# Refining a minibinder against a four helix bundle protein

The target, a four helix bundle protein from Gemmatimonadota: MTQTGLPQVTTASDLEDRLVRFGAAICRCINRLPTTRLGLHITSQLLRSATSPAANYAEARAGESQRDFTHKLKLCLKELRETLVWLKLIQELHILRDEQFHKALKEADELVALFVCSVRTLEQRAATTLHKSGIKNQESRMSKHPHRAGSTSLNASP

The starting binder, 91 residues long: MKNKADIIFEAIKEFKEIMGENDGIGYELIEFLEYLMDDEETSEDEAAENILFMLNIQLEFLSFDADDEDNKILIKFMEKLKKEIIKLLKQ

Predicted starting complex, target first:
């Protein structure tokens, strides 16, 4: 952080950089997995799933529509969810227990939560626009907004 | 004596009032912004950074249809909120 610098989260390219740094952090964890059959299996899965979100986000930005953008964000979320599952398995089996692993696990969990919330709001925005064009009803928006993003479910569309 | 969280909540409340004047467009986003601010497991700076994360994604989404009148309203207020949060994080 520079003396006059902005916070690290300011632009879409900064998010891509965050996803790249996340992928690198996971790759460093992979290098510390045992060379057992299980360790090699997890390595193979994590190499793909942890490095793909940055590429998918870059493709989302290059899309041509709101629908393309949202679809690519869902792909990012899918890969982050898979990454989190493998990290939780590593934790449950006590294969890695150091501070760097716990930081990577925490970042994966936070990224999943942020992408879940983001995709949900984009889908709700799209659904609200569609509903408004078909049926204009002021009351339905004011009476119900129970949107807790506690789970990893993406489908809370009306 | 206001802390960063109070200032952000006031800005969100202002947006909520303005969005109410425009048929409630964007209320779904407001609920999630308030949720991010209420998370007791994150610091004020972490919550603000997560809100910026979400605003940046929303603005990118809206950029693909920026001529839509509802989207113009949302972009205007999201850019204002983004600017306020960036200002607070510099403190």
């Amino acid at each position: 952080m520079t003396q006059t610098g902005l916070p690290q989260v300011t632009t879409a390219s900064d998010l891509e950089d965050r996803l790249v740094r996340f992928g690198a952090a996971i790759c460093r964890c992979i290098n510390r997995l045992p060379t057992t059959r299980l360790g090699l299996h997890i390595t193979s899965q994590l190499l793909r799933s942890a490095t793909s979100p940055a590429a998918n986000y870059a493709e989302a930005r290059a899309g041509e529509s709101q629908r393309d953008f949202t679809h690519k964000l869902k792909l990012c979320l899918k890969e982050l969810r898979e990454t989190l599952v493998w990290l939780k398995l590593i934790q449950e089996l006590h294969i890695l227990r150091d501070e760097q692993f716990h930081k990577a696990l925490k970042e994966a969990d936070e990224l999943v939560a942020l992408f879940v919330c983001s995709v949900r709001t984009l889908e709700q925005r799209a659904a609200t626009t569609l509903h408004k064009s078909g049926i204009k009803n002021q009351e339905s928006r004011m009476s119900k907004h129970p949107h807790r993003a506690g789970s990893t479910s993406l489908n809370a569309s009306p | 004596m206001k802390n960063k969280a109070d200032i952000i909540f006031e800005a969100i409340k202002e947006f909520k009032e303005i969005m109410g004047e425009n048929d409630g467009i964007g209320y779904e986003l407001i609920e999630f912004l308030e949720y991010l601010m209420d998370d007791e497991e994150t610091s004020e700076d972490e919550a603000a950074e997560n809100i910026l994360f979400m605003l940046n994604i929303q603005l990118e989404f809206l950029s693909f249809d920026a001529d839509d009148e509802d989207n113009k309203i949302l972009i205007k207020f999201m850019e204002k909120l983004k600017k306020e949060i960036i200002k607070l994080l510099k403190q």

In the starting complex, the binder's third helix lay across a largely helical surface of the target. Binder F53, I57 and F61 met a hydrophobic strip that included target L15, F69, L73, L114 and L122, while the second and fourth helices added flanking contacts.

All structures and changes in binding described here were computed, not measured. Each round tested one swap on the working design, meaning the best design so far. Residues belong to the binder unless identified as the target's.

## Round 1: M54→V

With M54→V in place, predicted binding rose. In the third helix, methionine had rested against target C117, whereas valine only grazed target L114 and S118. The binder shifted, and K82 lost its hydrogen bond to the backbone of target T10. The shorter side chain may have let the helix settle more comfortably. The swap was kept.

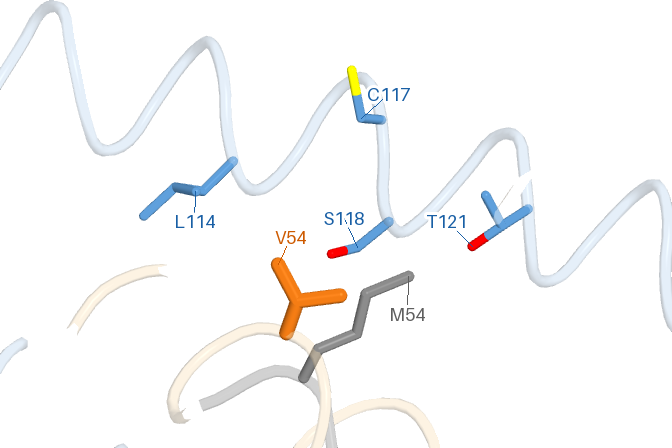
M54→V near target L114, C117 and S118, with the old side chain gray, the new one orange and target residues blue. Each close-up shows one of several predicted models, with close polar atoms joined by dashes; only those that persist from model to model count as bonds in the text.

## Round 2: G24→P

The G24→P mutant was predicted to be affinity-enhancing. Neither residue made steady contact with the target, although the binder moved and N71 lost a hydrogen bond to target R125. The contacts did not explain the gain. Proline restricts the backbone and may have steadied the start of the second helix. It joined V54 in the working design.

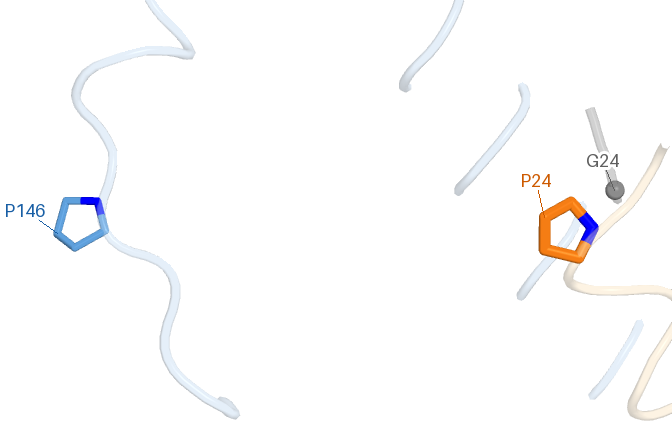
G24→P, shown with target P146.

## Round 3: F61→Y

Under F61→Y, the computed affinity hardly moved. In the third helix, F61 nestled among target Q66, F69, L122 and R125, with its backbone hydrogen-bonded to that glutamine. Tyrosine preserved all of this, suggesting that the ring did the work and the hydroxyl was merely tolerated. F61 stayed.

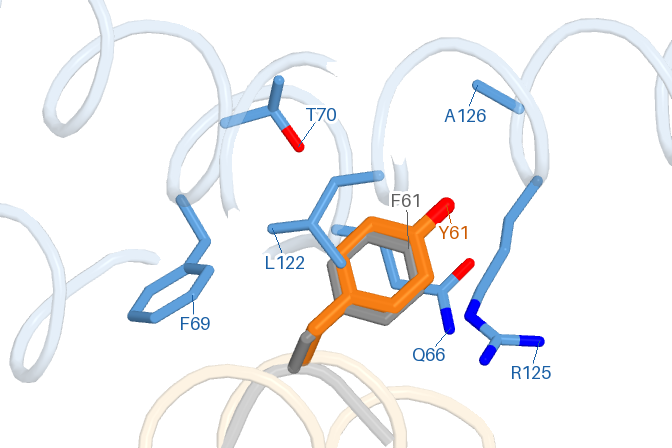
F61→Y among target Q66, F69, L122 and R125.

## Round 4: K82→Q

With K82→Q in place, predicted binding stayed about level. This fourth-helix lysine was again hydrogen-bonded to the backbone of target T10 in the working design, while glutamine only brushed that residue. The bond seemed worth little, as is common where water competes for polar groups. The swap was dropped.

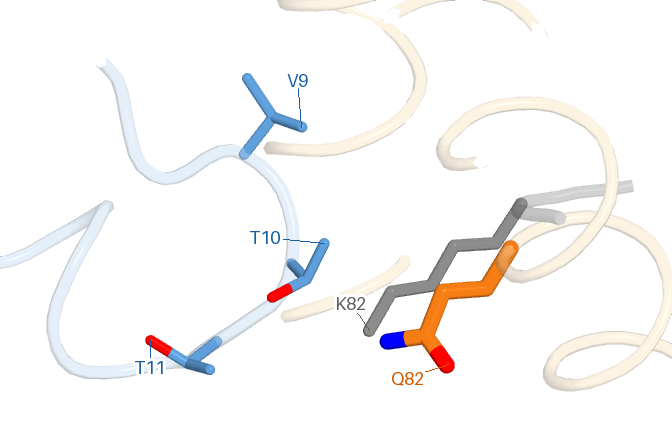
K82→Q beside target V9, T10 and T11.

## Round 5: F61→R

The prediction classed F61→R as roughly affinity-neutral. Arginine still lay against target Q66, F69 and L122 and hydrogen-bonded to the glutamine, but brought its positive charge near target R125. The binder shifted, with Y35 reaching target A113 while L36 and N50 left target L114. Gains and losses may have cancelled, and F61 was retained.

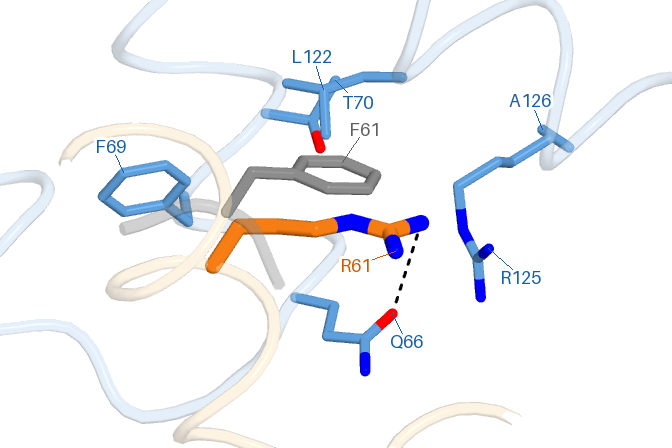
F61→R with target Q66, F69, L122 and R125.

## Round 6: L29→F

Under L29→F, the modelled affinity moved downward. Both side chains, on the second helix, only skimmed target T121 and R125, so the contacts offered no explanation. The bulkier ring may have fitted less well within the binder itself. Leucine stayed.

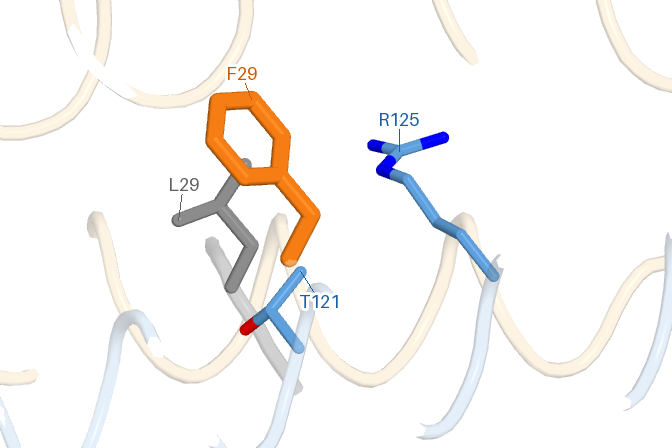
L29→F near target T121 and R125.

## Round 7: F61→L

With F61→L in place, predicted binding fell sharply. Leucine reached the same target residues as phenylalanine, but the backbone hydrogen bond to target Q66 disappeared. A shorter, branched side chain probably could not reproduce the ring's broad face, despite being hydrophobic too. The swap was rejected.

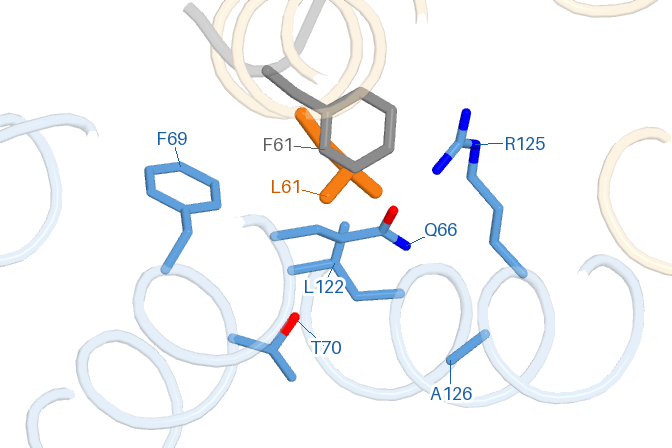
F61→L among target Q66, F69, L122 and R125.

## Round 8: F61→M

The F61→M mutant was computed to be strongly affinity-reducing. Methionine kept the backbone hydrogen bond to target Q66 but lost contact with target R125, so that bond alone was not enough. Phenylalanine, tyrosine and arginine all end in a flat group that leucine and methionine lack, suggesting that shape mattered more than hydrophobicity. F61 remained.

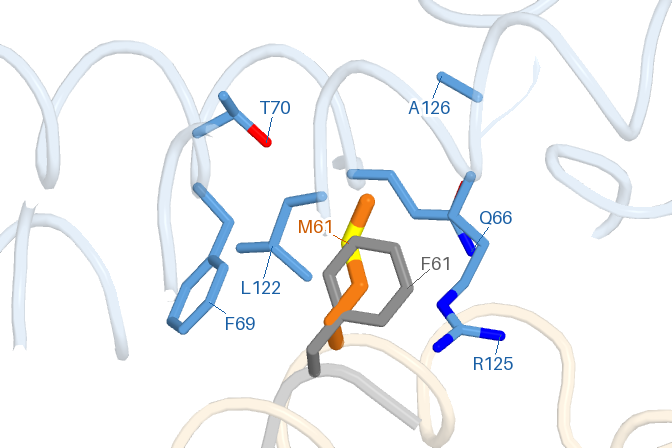
F61→M beside target Q66, F69, L122 and R125.

## Round 9: L74→M

Under L74→M, the expected affinity was essentially unchanged. From the fourth helix, either residue made only glancing contact with target R125. Elsewhere I86 picked up target V9, without evident benefit. Exchanging similar side chains at the rim apparently mattered little, and L74 stayed.

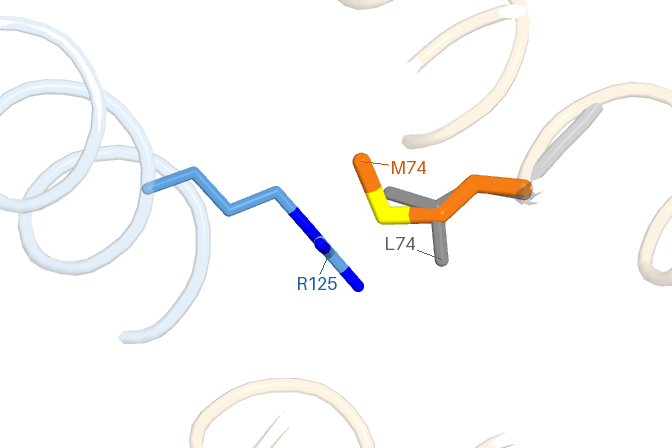
L74→M near target R125, with the old binder laid onto the new pose.

## Round 10: E49→M

With E49→M in place, modelled binding held about steady. The third-helix glutamate had grazed target R18, whereas methionine leaned against target V9. The new hydrophobic contact may have been too peripheral to pay for immobilizing a flexible side chain. The swap was not carried forward.

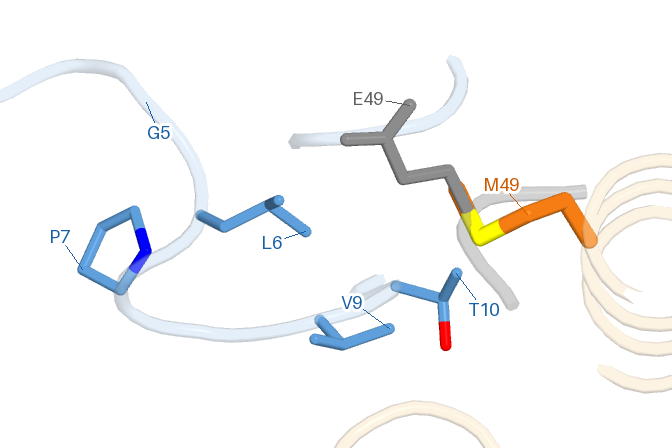
E49→M near target P7, V9 and T10.

## Round 11: K82→E

The K82→E mutant came out about affinity-neutral in the prediction. Glutamate gave up the hydrogen bond to the backbone of target T10 and only lightly touched target T11. Together with the glutamine result, this suggested that neither the bond nor the charge was important. K82 was left in place.

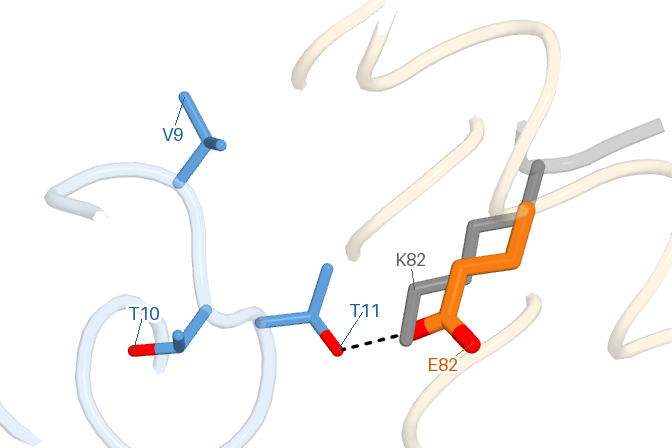
K82→E beside target V9, T10 and T11.

## Round 12: T42→I

Under T42→I, the predicted affinity moved sharply upward. In the loop between the second and third helices, threonine had scarcely reached target K106 and E110. Isoleucine settled against target E110, plausibly using the nonpolar stem that even a charged side chain offers.

The binder also repositioned. P24 now met target T121 and Q124, and E28 met target R120, while I25 lost its contact and E28 its hydrogen bond with target Q124, and L36 left target L114. The gain may have owed as much to this new seating as to the local contact. I42 joined V54 and P24 in the working design.

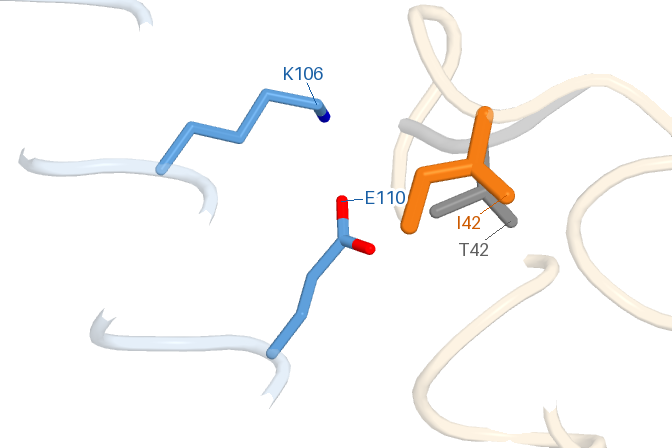
T42→I beside target K106 and E110.

## Round 13: N22→D

With N22→D in place, computed binding stayed much the same. Asparagine, in the loop before the second helix, had no steady partner, and aspartate only brushed target T128. The added charge was probably too far out to matter, so N22 stayed.

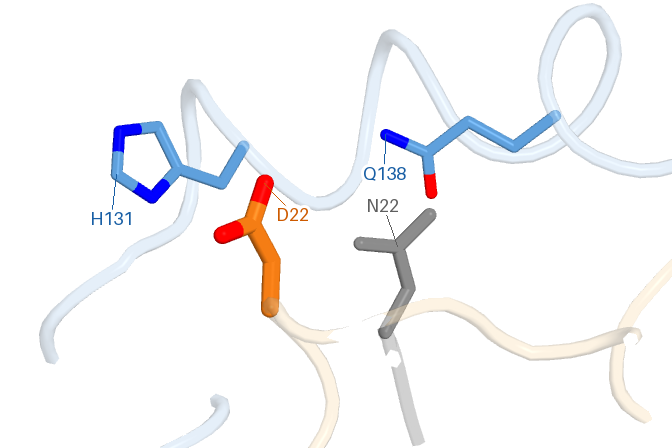
N22→D, shown with target H131 and Q138.

## Round 14: F53→Y

The prediction classed F53→Y as strongly affinity-reducing. This third-helix phenylalanine had been enclosed by target T10, D14, L15, R18 and L114. With tyrosine the binder could not be placed reliably, leaving no new contacts to interpret. The pocket may have lacked room or a hydrogen-bonding partner for the hydroxyl. F53 was retained.

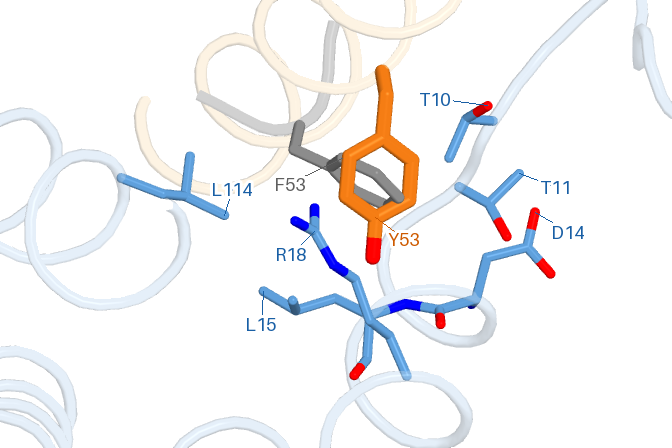
F53→Y among target T10, D14, L15, R18 and L114.

## Round 15: F61→G

Under F61→G, the modelled affinity dropped steeply. Glycine kept only faint contact with target Q66, F69 and L122, and the backbone hydrogen bond vanished. The binder shifted, pulling P24 off target T121 and Q124. Removing the ring probably left a gap, and glycine may also have loosened the helix. The swap was discarded.

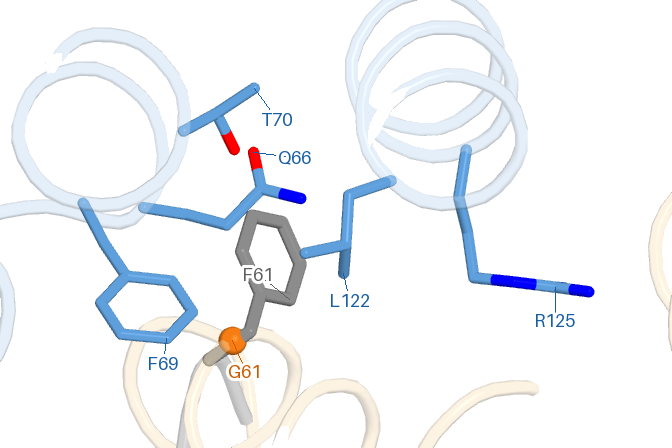
F61→G with target Q66, F69, L122 and R125.

## Round 16: E28→N

With E28→N in place, predicted binding remained about level. On the second helix, glutamate had formed a salt bridge with target R120. Asparagine instead hydrogen-bonded to target T121 and Q124, while E31 took over the salt bridge and N50 gained a hydrogen bond to target E110. One polar network seemed to substitute for another. E28 stayed.

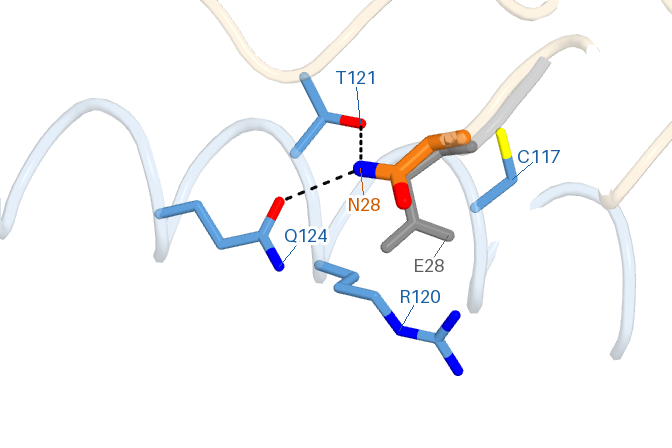
E28→N near target R120, T121 and Q124.

## Round 17: E28→K

The E28→K mutant was predicted to be strongly affinity-reducing. Lysine lost the salt bridge to target R120 and merely grazed target Q124. As the binder moved, P24 left target T121 and Q124, and F32 left target A113. Since neutral asparagine had been tolerated, the likely problem was a positive charge near target R120 with no compensating bonds. The swap was rejected.

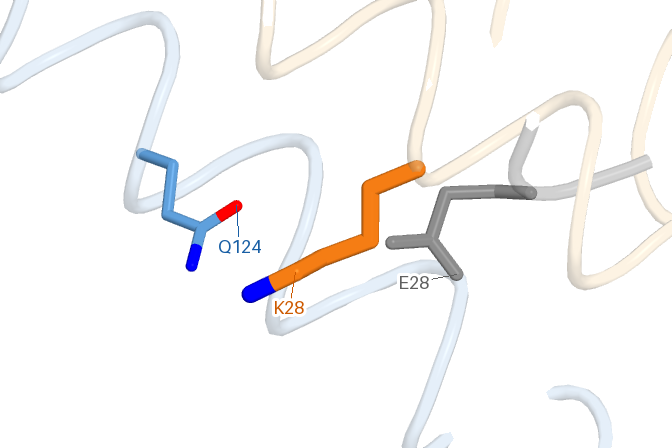
E28→K near target Q124, with the old binder laid onto the new pose.

## Round 18: E49→P

Under E49→P, the computed affinity moved far downward. Glutamate now only skimmed target T10, and proline only skimmed target R18, so little changed locally. The binder nevertheless shifted, and P24 and F32 lost the same contacts as in the previous round. Because methionine had been tolerated here, the likelier cause was the backbone: proline lacks the amide hydrogen needed within a helix. E49 stayed.

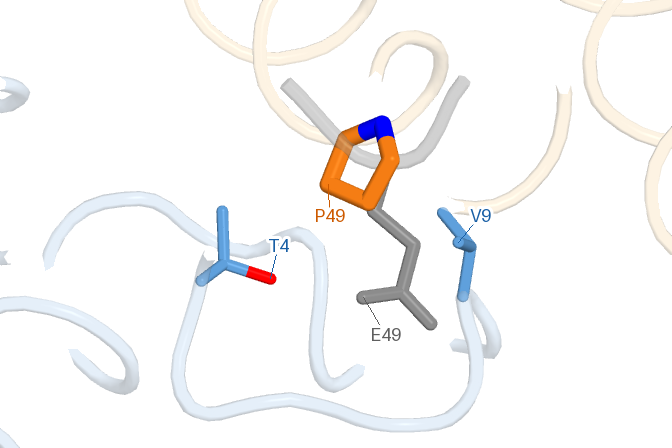
E49→P, shown with target T4 and V9.

## The final design

The best design overall carried G24→P/T42→I/M54→V and was predicted to bind far better than the start, with a confidently modelled interface.

Its sequence: MKNKADIIFEAIKEFKEIMGENDPIGYELIEFLEYLMDDEEISEDEAAENILFVLNIQLEFLSFDADDEDNKILIKFMEKLKKEIIKLLKQ

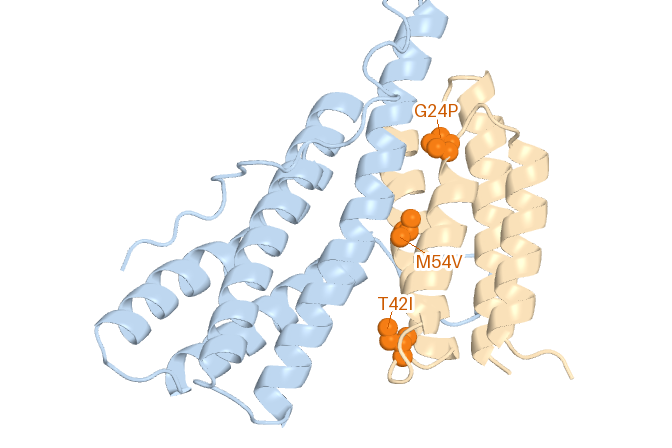
The whole final complex, with the target pale blue, the binder pale orange and the side chains of G24→P/T42→I/M54→V as orange spheres.

## What this target wants from a binder

The predictions favored a third helix with closely fitting side chains along the target's hydrophobic strip. Position 53 preferred phenylalanine to tyrosine beside target L15 and L114. Position 61 appeared to need a large side chain with a flat end, as in phenylalanine, tyrosine or arginine, against target F69 and L122. Compact valine did better than methionine at 54, near target L114 and C117. I57 and F64 extended this face, and E60 formed a salt bridge with target R61, though none of these was varied.

Around that core, the predictions favored isoleucine at 42 against target E110, proline at 24 where the second helix began, and glutamate or asparagine at 28 near target R120. The swaps tried at 22, 74 and 82 made little difference.

The changes to avoid, as predicted, were a hydroxyl on F53, leucine, methionine or glycine at 61, phenylalanine at 29, lysine at 28 and proline within the third helix at 49.